# A minibinder against an EthD family reductase

The target was an EthD family reductase from unclassified Cyanobacteriota. Its binding site spanned a helical stretch, an adjoining loop and the edge of a β-sheet.

Target sequence: MTVSFFAIYKVPADKAVFDAHYFGTHRQLAQAIPGLLDYRINRVVASQMGESDLHMIVELVFESHSALKAAMASPQAKVAAQDVLKFGGEVVRFYVTEPASGPVI

The binder had 88 residues and three helices.

Starting sequence: MKKLKKDDDDDDDDEELLEELKEALKEAKKALKEEKGFDFDFLIDALDDVYDLASGVTVGNSKKAKRIYRIAQNIIDFAVFMKDLLNN

Predicted starting complex, target first:
Amino acid sequence: MTVSFFAIYKVPADKAVFDAHYFGTHRQLAQAIPGLLDYRINRVVASQMGESDLHMIVELVFESHSALKAAMASPQAKVAAQDVLKFGGEVVRFYVTEPASGPVI
Amino acid sequence: MKKLKKDDDDDDDDEELLEELKEALKEAKKALKEEKGFDFDFLIDALDDVYDLASGVTVGNSKKAKRIYRIAQNIIDFAVFMKDLLNN
Repeated sequence: MTVSFFAIYKVPADKAVFDAHYFGTHRQLAQAIPGLLDYRINRVVASQMGESDLHMIVELVFESHSALKAAMASPQAKVAAQDVLKFGGEVVRFYVTEPASGPVI
Repeated sequence: MKKLKKDDDDDDDDEELLEELKEALKEAKKALKEEKGFDFDFLIDALDDVYDLASGVTVGNSKKAKRIYRIAQNIIDFAVFMKDLLNN
């Protein structure tokens, strides 16, 4: 069962500065995290309330909870975390998710 | 106490809020130093940086104080999140 680590960013003070750093620096740091199965970067382009309070939704996919835990303990994850707190510390929130399975209907 | 008694227009309360923030940062740093099994030095360094920013805020600059407060809360929340993730 795969698990995902999400980084969800509210709209920053300057979207262009945020994006330049994210794609110019942070993405490479996050790609170095061991055990990544997939790395999905989604820009929010529409919202039910019109103007979105969210700017970007990022998902890192891992093979298992154990793989995620080992990845988050790695030196590469520490470097990525240090970077995200500097450029995005005001706007970022983190989540761990697993596939939800409801009752079979 | 709610976390902030903060209305946008009370400058005397800004000084009290910054002191409460500094105390919260000290407690978070202490808790991270006491953690075993994972080196939280990178978060301790980040908390120290925010403490320095908070110490430089002049009374009455509530926009800057609110911004620093959000950054500090997110670092503290991330530290709790990481602790729970790694210990579970």

Each design was made by mutating the running best, initially the starting sequence, and was compared with it. All structures and changes in binding came from computation, not from experiment.

## The target's loop

The first design carried R70→F in the binder's third helix, where the arginine had lain against target E90 and formed a salt bridge with it. The prediction was essentially unchanged, and the running best stayed. The phenylalanine still rested on E90, suggesting that this charge pair was dispensable.

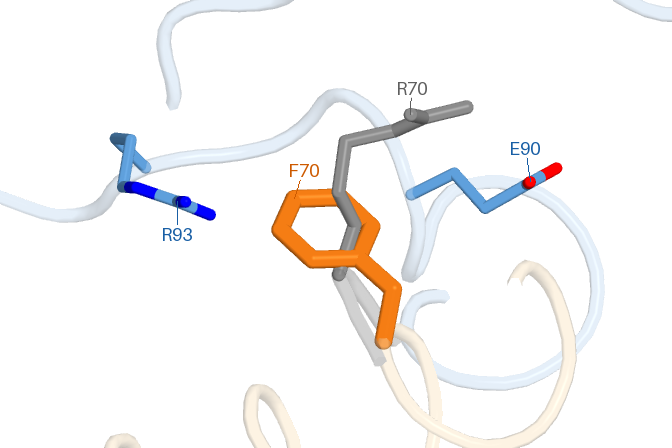
R70→F beside target E90 and R93, with the old side chain in gray, the new one in orange and target residues in blue. Here and below, any dashes link polar atoms that lie close in one sampled model; the text goes by what most predictions agree on, which may be fewer bonds.

The neighboring mutation, I71→L, exchanged an isoleucine that touched target E90 for its isomer. This design drew level in silico and was not kept. Leucine reached target G89 as well as E90, but binder R70, I75 and M82 lost packing, so gains and losses may have cancelled.

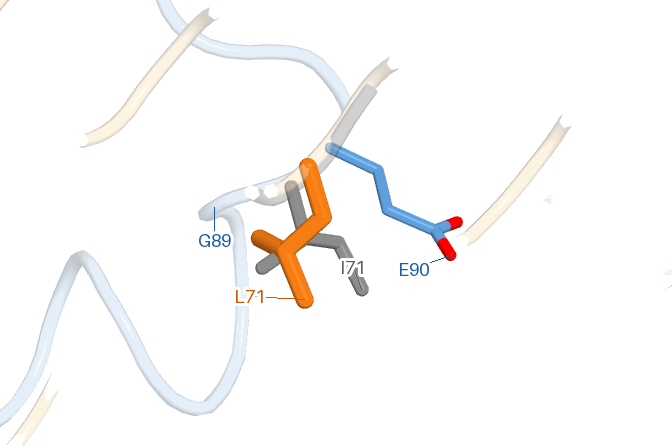
I71→L beside target G89 and E90.

## The sheet edge and the helical face

Farther along the third helix, F81→W enlarged a ring that had lain against target F5, F94, Y95 and V96. The design came out behind in the prediction. Tryptophan kept these partners except Y95, and binder D77 gained a salt bridge to target R93. The indole may have been too bulky to sit comfortably against the sheet.

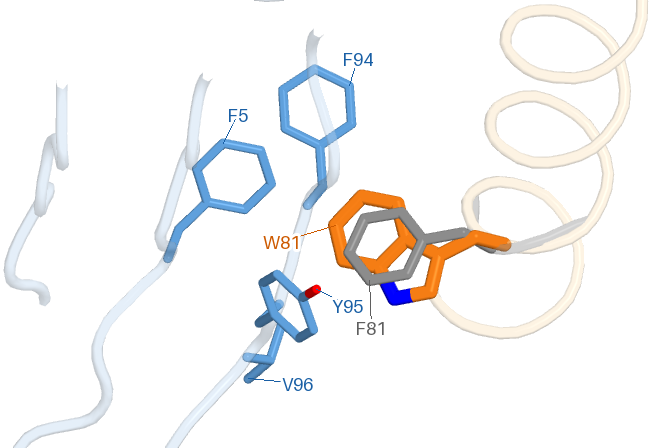
F81→W with target F5, F94, Y95 and V96.

In the loop before the binder's second helix, F38→Q replaced a ring resting on target A73 and K78. Predicted binding hardly moved, and the mutation was set aside. Glutamine only grazed A73, while contacts elsewhere were both made and lost. The ring therefore seemed inessential.

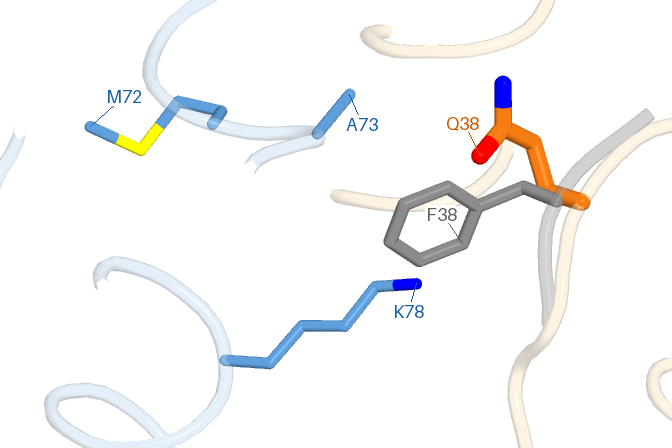
F38→Q with target M72, A73 and K78.

The next design combined F38→M, D39→P and R67→V. Binder F38 had touched target A73 and K78, D39 had brushed K78, and R67 had formed a salt bridge with E90. Together the mutations underperformed in silico. Neither new loop residue held a lasting contact, and valine scarcely reached E90. Lost packing, the missing charge pair or a loop stiffened by proline could each have contributed.

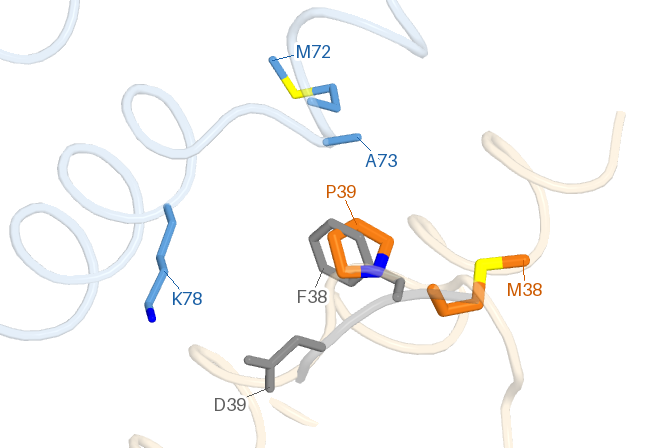
F38→M and D39→P near target M72, A73 and K78.

R70→K, F81→S and L86→P were made together in the third helix. The arginine had paired with target E90, the phenylalanine had covered the sheet, and the leucine had touched target A73 while its backbone hydrogen-bonded to K69. This design fell far behind in the prediction. It could not be placed reliably on the target, so its contacts were unknown. Proline tends to disrupt helices and serine offers little nonpolar surface, but no single cause could be established.

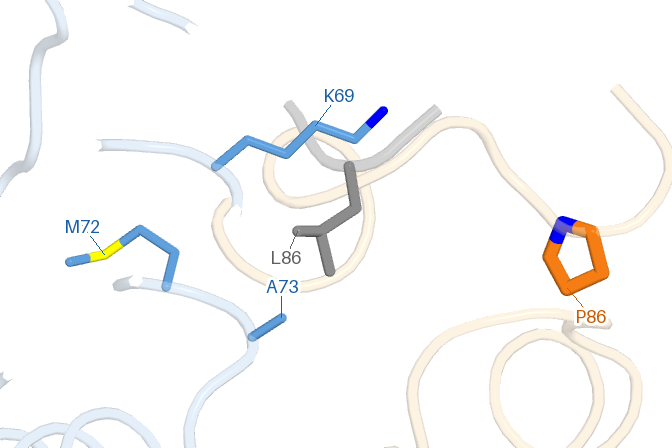
L86→P, with the variant overlaid on the earlier pose, near target K69, M72 and A73.

F81→L put a smaller, aliphatic side chain in place of the ring that spanned target F5, F94, Y95 and V96. It outperformed the starting design in silico and became the running best. Leucine touched only F94, but binder D77 now lay against target R93 and formed a salt bridge with it, and binder L85 reached target L68. Less bulk plausibly let the helix settle better. The salt bridge alone was an unlikely explanation, since it had also appeared with tryptophan.

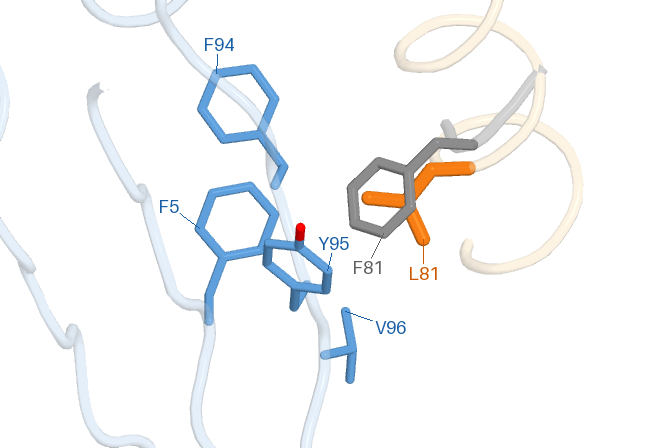
F81→L with target F5, F94, Y95 and V96.

## The binder's second helix

F42→K introduced a charge where the binder's ring had leaned on target K78, A81 and Q82. The prediction put it behind the running best. Lysine retained K78 and Q82 but lost A81, and hydrogen bonds shifted along the third helix. A flexible cation was probably a poor substitute for a flat ring, especially beside the target's own lysine.

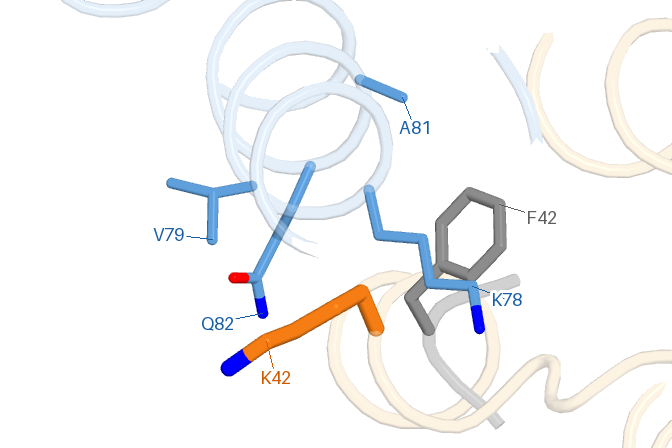
F42→K with target K78, V79, A81 and Q82.

Another design joined D39→W, F42→Y and L43→V. Binder F42 had covered target K78, A81 and Q82, whereas D39 and L43 had only skimmed target K78 and L85, respectively. It underperformed by a wide margin in silico. Yet tryptophan reached target M72, A77 and A81, and tyrosine kept the old ring's partners while hydrogen-bonding to the Q82 backbone. Valine made no stable contact, and binder F78 lost its hold on target L85. That loss may have mattered, but the contacts did not readily explain so large a drop.

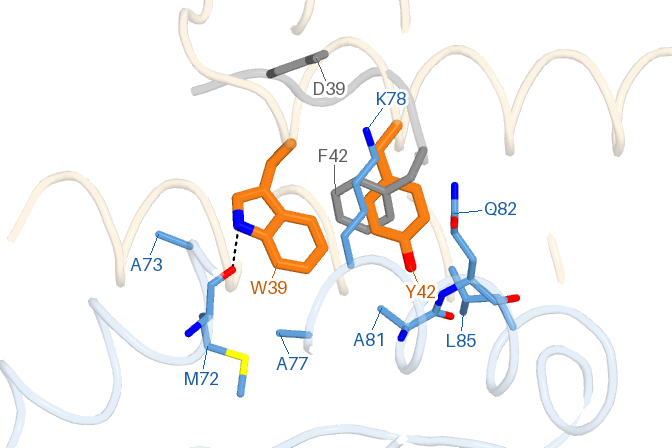
F42→Y and D39→W among target M72, A77, K78, A81, Q82 and L85.

A46→L lengthened a side chain that had only just reached target L85. The design came out ahead in the prediction, and L46 joined L81 in the running best. The new leucine nestled against target Q82, L85 and K86, and the backbone of binder F42 gained a hydrogen bond to Q82. Some contacts elsewhere lapsed, but filling the space beside a target leucine apparently outweighed them.

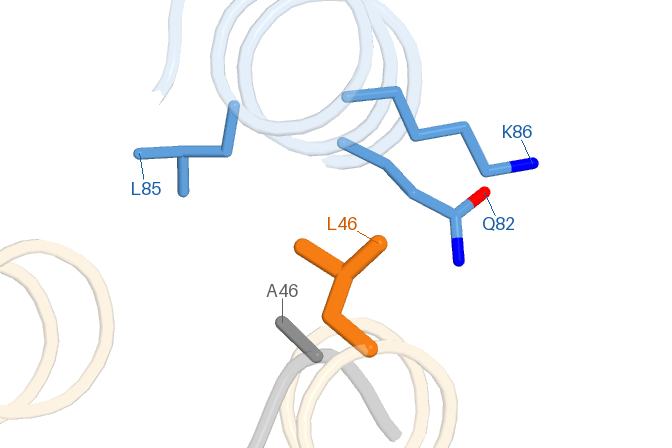
A46→L with target Q82, L85 and K86.

## The nonpolar patch between helix and sheet

F78→M altered a third-helix residue that had sat among target M72, A81, L85 and F94. In silico, it underperformed the running best. Methionine held only L85 and F94, and the binder's own L85 shifted from the target's helical face to V96. A slender chain seemed less able than a ring to span this patch.

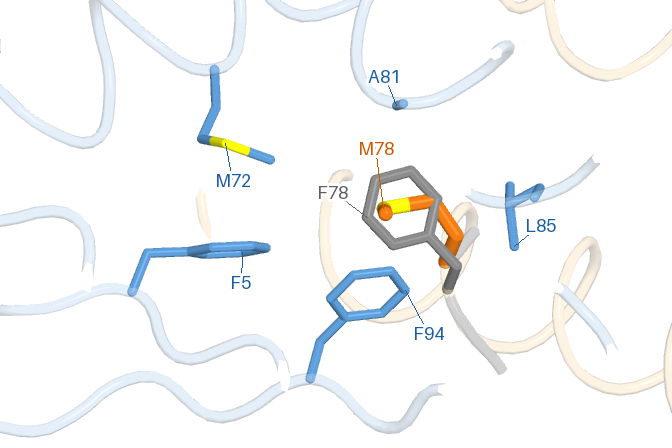
F78→M with target F5, M72, A81, L85 and F94.

F78→Q placed a polar amide at the same spot, where the ring had bridged the target's helices and F94. This design came out far behind in the prediction. The binder adopted a different pose, with glutamine against target R93 and hydrogen-bonded to the F94 backbone. The cost of burying an amide among nonpolar groups probably disfavored the earlier arrangement.

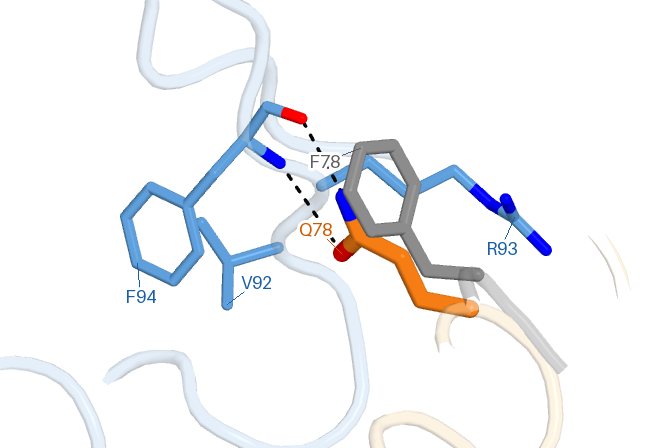
F78→Q, with the old binder overlaid on the new pose, near target V92, R93 and F94.

## The rims of the site

F38→Y, R67→K and N88→K were tried as a set. Binder F38 had rested on target A73 and K78, R67 had paired with E90, and the terminal N88 had grazed H65 and K69. The combination underperformed in silico. Tyrosine kept the packing and hydrogen-bonded to the target's M72 backbone, while the backbone of binder K88 bonded to target K69. Binder K67 touched E90 without a salt bridge. These contacts did not reveal which mutation was responsible.

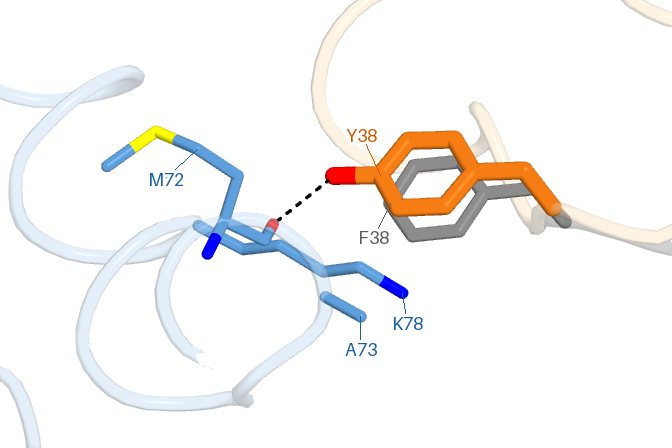
F38→Y with target M72, A73 and K78.

R67→Q alone removed the charge from that same arginine, a salt-bridge partner of target E90. The prediction placed it about even with the running best, which was retained. Glutamine lay against E90 and hydrogen-bonded to it. A neutral polar contact thus appeared sufficient, something neither valine nor lysine had supplied here in the combined designs.

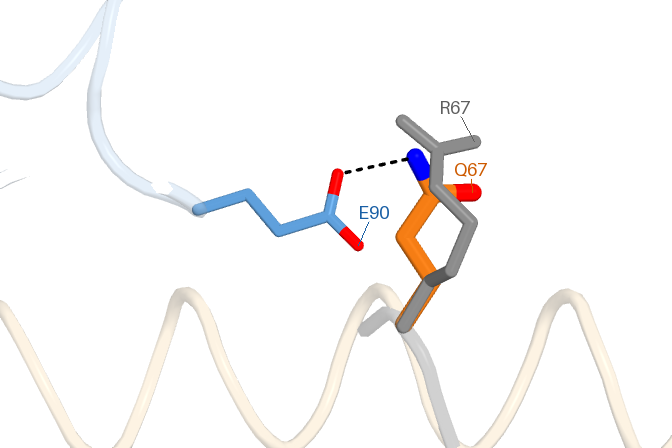
R67→Q beside target E90.

K64→M, R70→F and I71→K changed the early turns of the third helix. Binder K64 had no regular partner, while R70 and I71 both touched target E90, the arginine through a salt bridge. The design outperformed the running best in silico and replaced it, carrying all three mutations forward. Binder K71 stretched along target K86, G89 and E90 and hydrogen-bonded to the K86 backbone. Binder M64 remained free, and F70 only brushed the loop. The lysine was a plausible contributor, particularly as R70→F had earlier been neutral, but it was never tested alone.

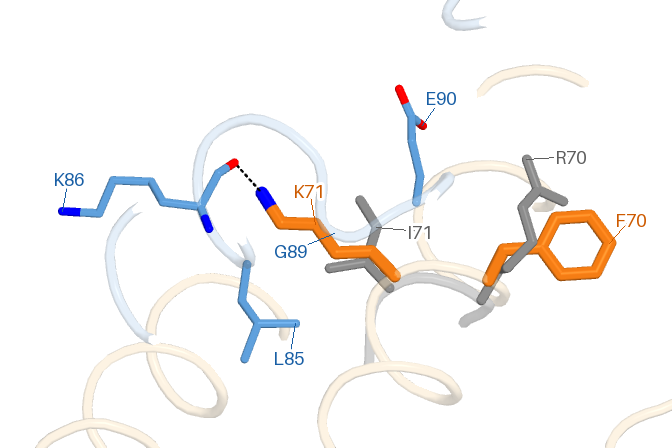
I71→K and R70→F with target L85, K86, G89 and E90.

## The center of the interface and the binder's outer surface

F78→I substituted a β-branched side chain for the ring, which at this stage touched target A81, L85 and F94. The design trailed far behind in the prediction. Isoleucine reached only F94, and binder L86 parted from target A73. Taken with methionine and glutamine, this suggested that the patch needed the ring's breadth and reach as well as its nonpolar character.

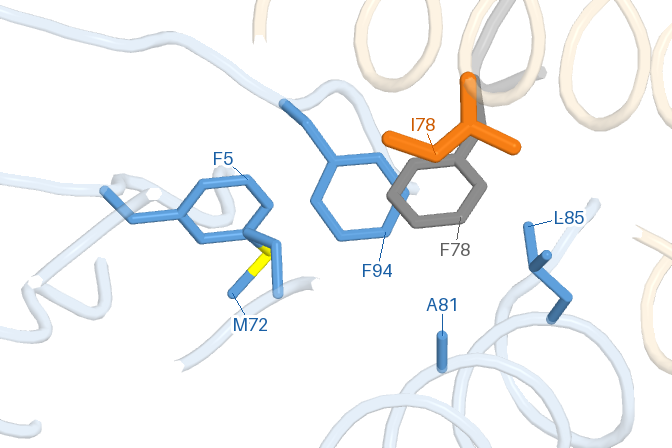
F78→I with target F5, M72, A81, L85 and F94.

Near the binder's N terminus, K2→I replaced a lysine that had no persistent contact with the target. It made no appreciable difference in silico and was not adopted. Isoleucine also stayed clear of the target, which probably explained the indifference.

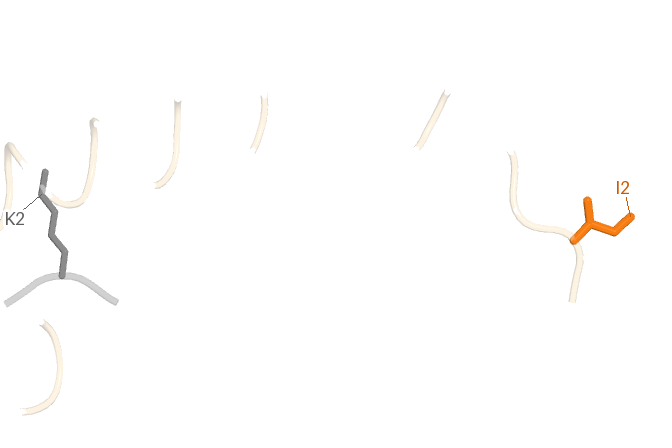
K2→I, with the old binder overlaid on the new pose and no target residue near enough to draw.

N74→D exchanged an amide for a carboxylate in the third helix. The asparagine had hydrogen-bonded to the backbone of target G89 and V92, and also to R93. The design underperformed severely in silico, and no dependable model of the complex emerged. Aspartate has nearly the same shape but cannot donate hydrogen bonds to backbone carbonyls, and its charge would lie near target E90. Either feature could have accounted for the result.

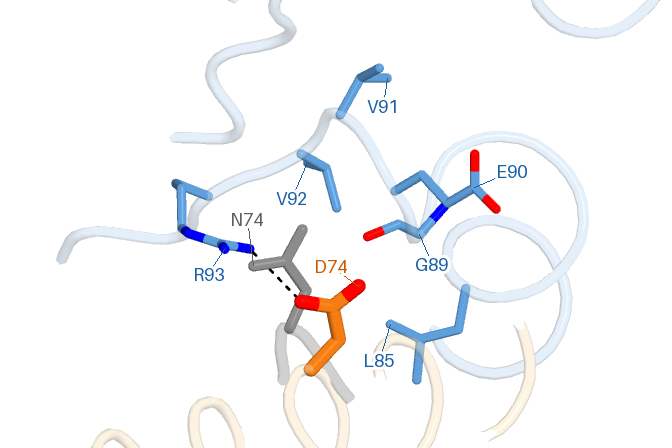
N74→D with target L85, G89, E90, V91, V92 and R93.

E16→K reversed a charge in the binder's first helix, where the glutamate had not engaged the target. The prediction was about level, leaving the running best in place. Lysine found no partner either, so charge at this position seemed to matter little.

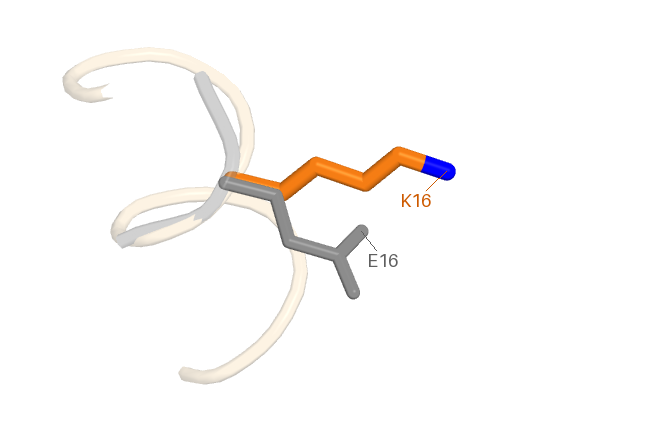
E16→K, with no target residue within drawing distance.

## The interface as a whole

The best design overall carried A46→L, K64→M, R70→F, I71→K and F81→L. It came out far ahead of the starting design in the prediction, with a confidently modelled interface.

Final sequence: MKKLKKDDDDDDDDEELLEELKEALKEAKKALKEEKGFDFDFLIDLLDDVYDLASGVTVGNSKMAKRIYFKAQNIIDFAVLMKDLLNN

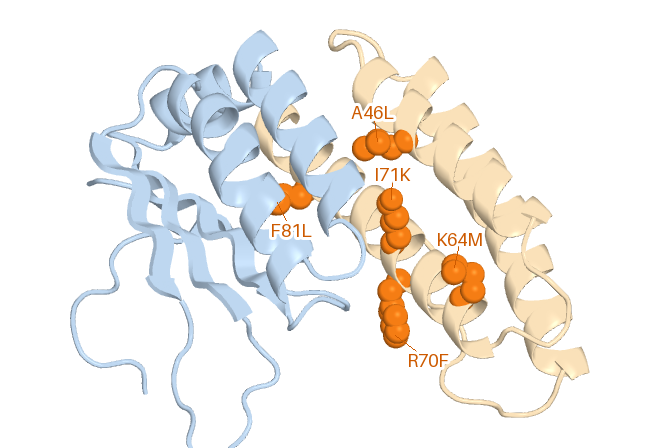
The final complex, with the target in pale blue, the binder in pale orange and side chains that differ from the start as orange spheres.

The predictions favored a binder anchored by an aromatic ring at position 78, spanning target A81, L85 and F94, and by a neutral amide at 74, hydrogen-bonded to the target's backbone. Around these anchors, they preferred nonpolar side chains sized to the space: phenylalanine at 42 against target K78 and Q82, leucine over alanine at 46, and leucine over either aromatic tried at 81.

At the target's loop, the predictions accepted arginine or glutamine at binder position 67 and favored lysine at 71, though only as part of a combination. Binder positions 2, 16, 38 and 70 tolerated the single mutations tried. The changes to avoid, by the same predictions, were a carboxylate at 74, loss of the ring at 78, lysine at 42, extra bulk at 81 and, less certainly, proline near the interface.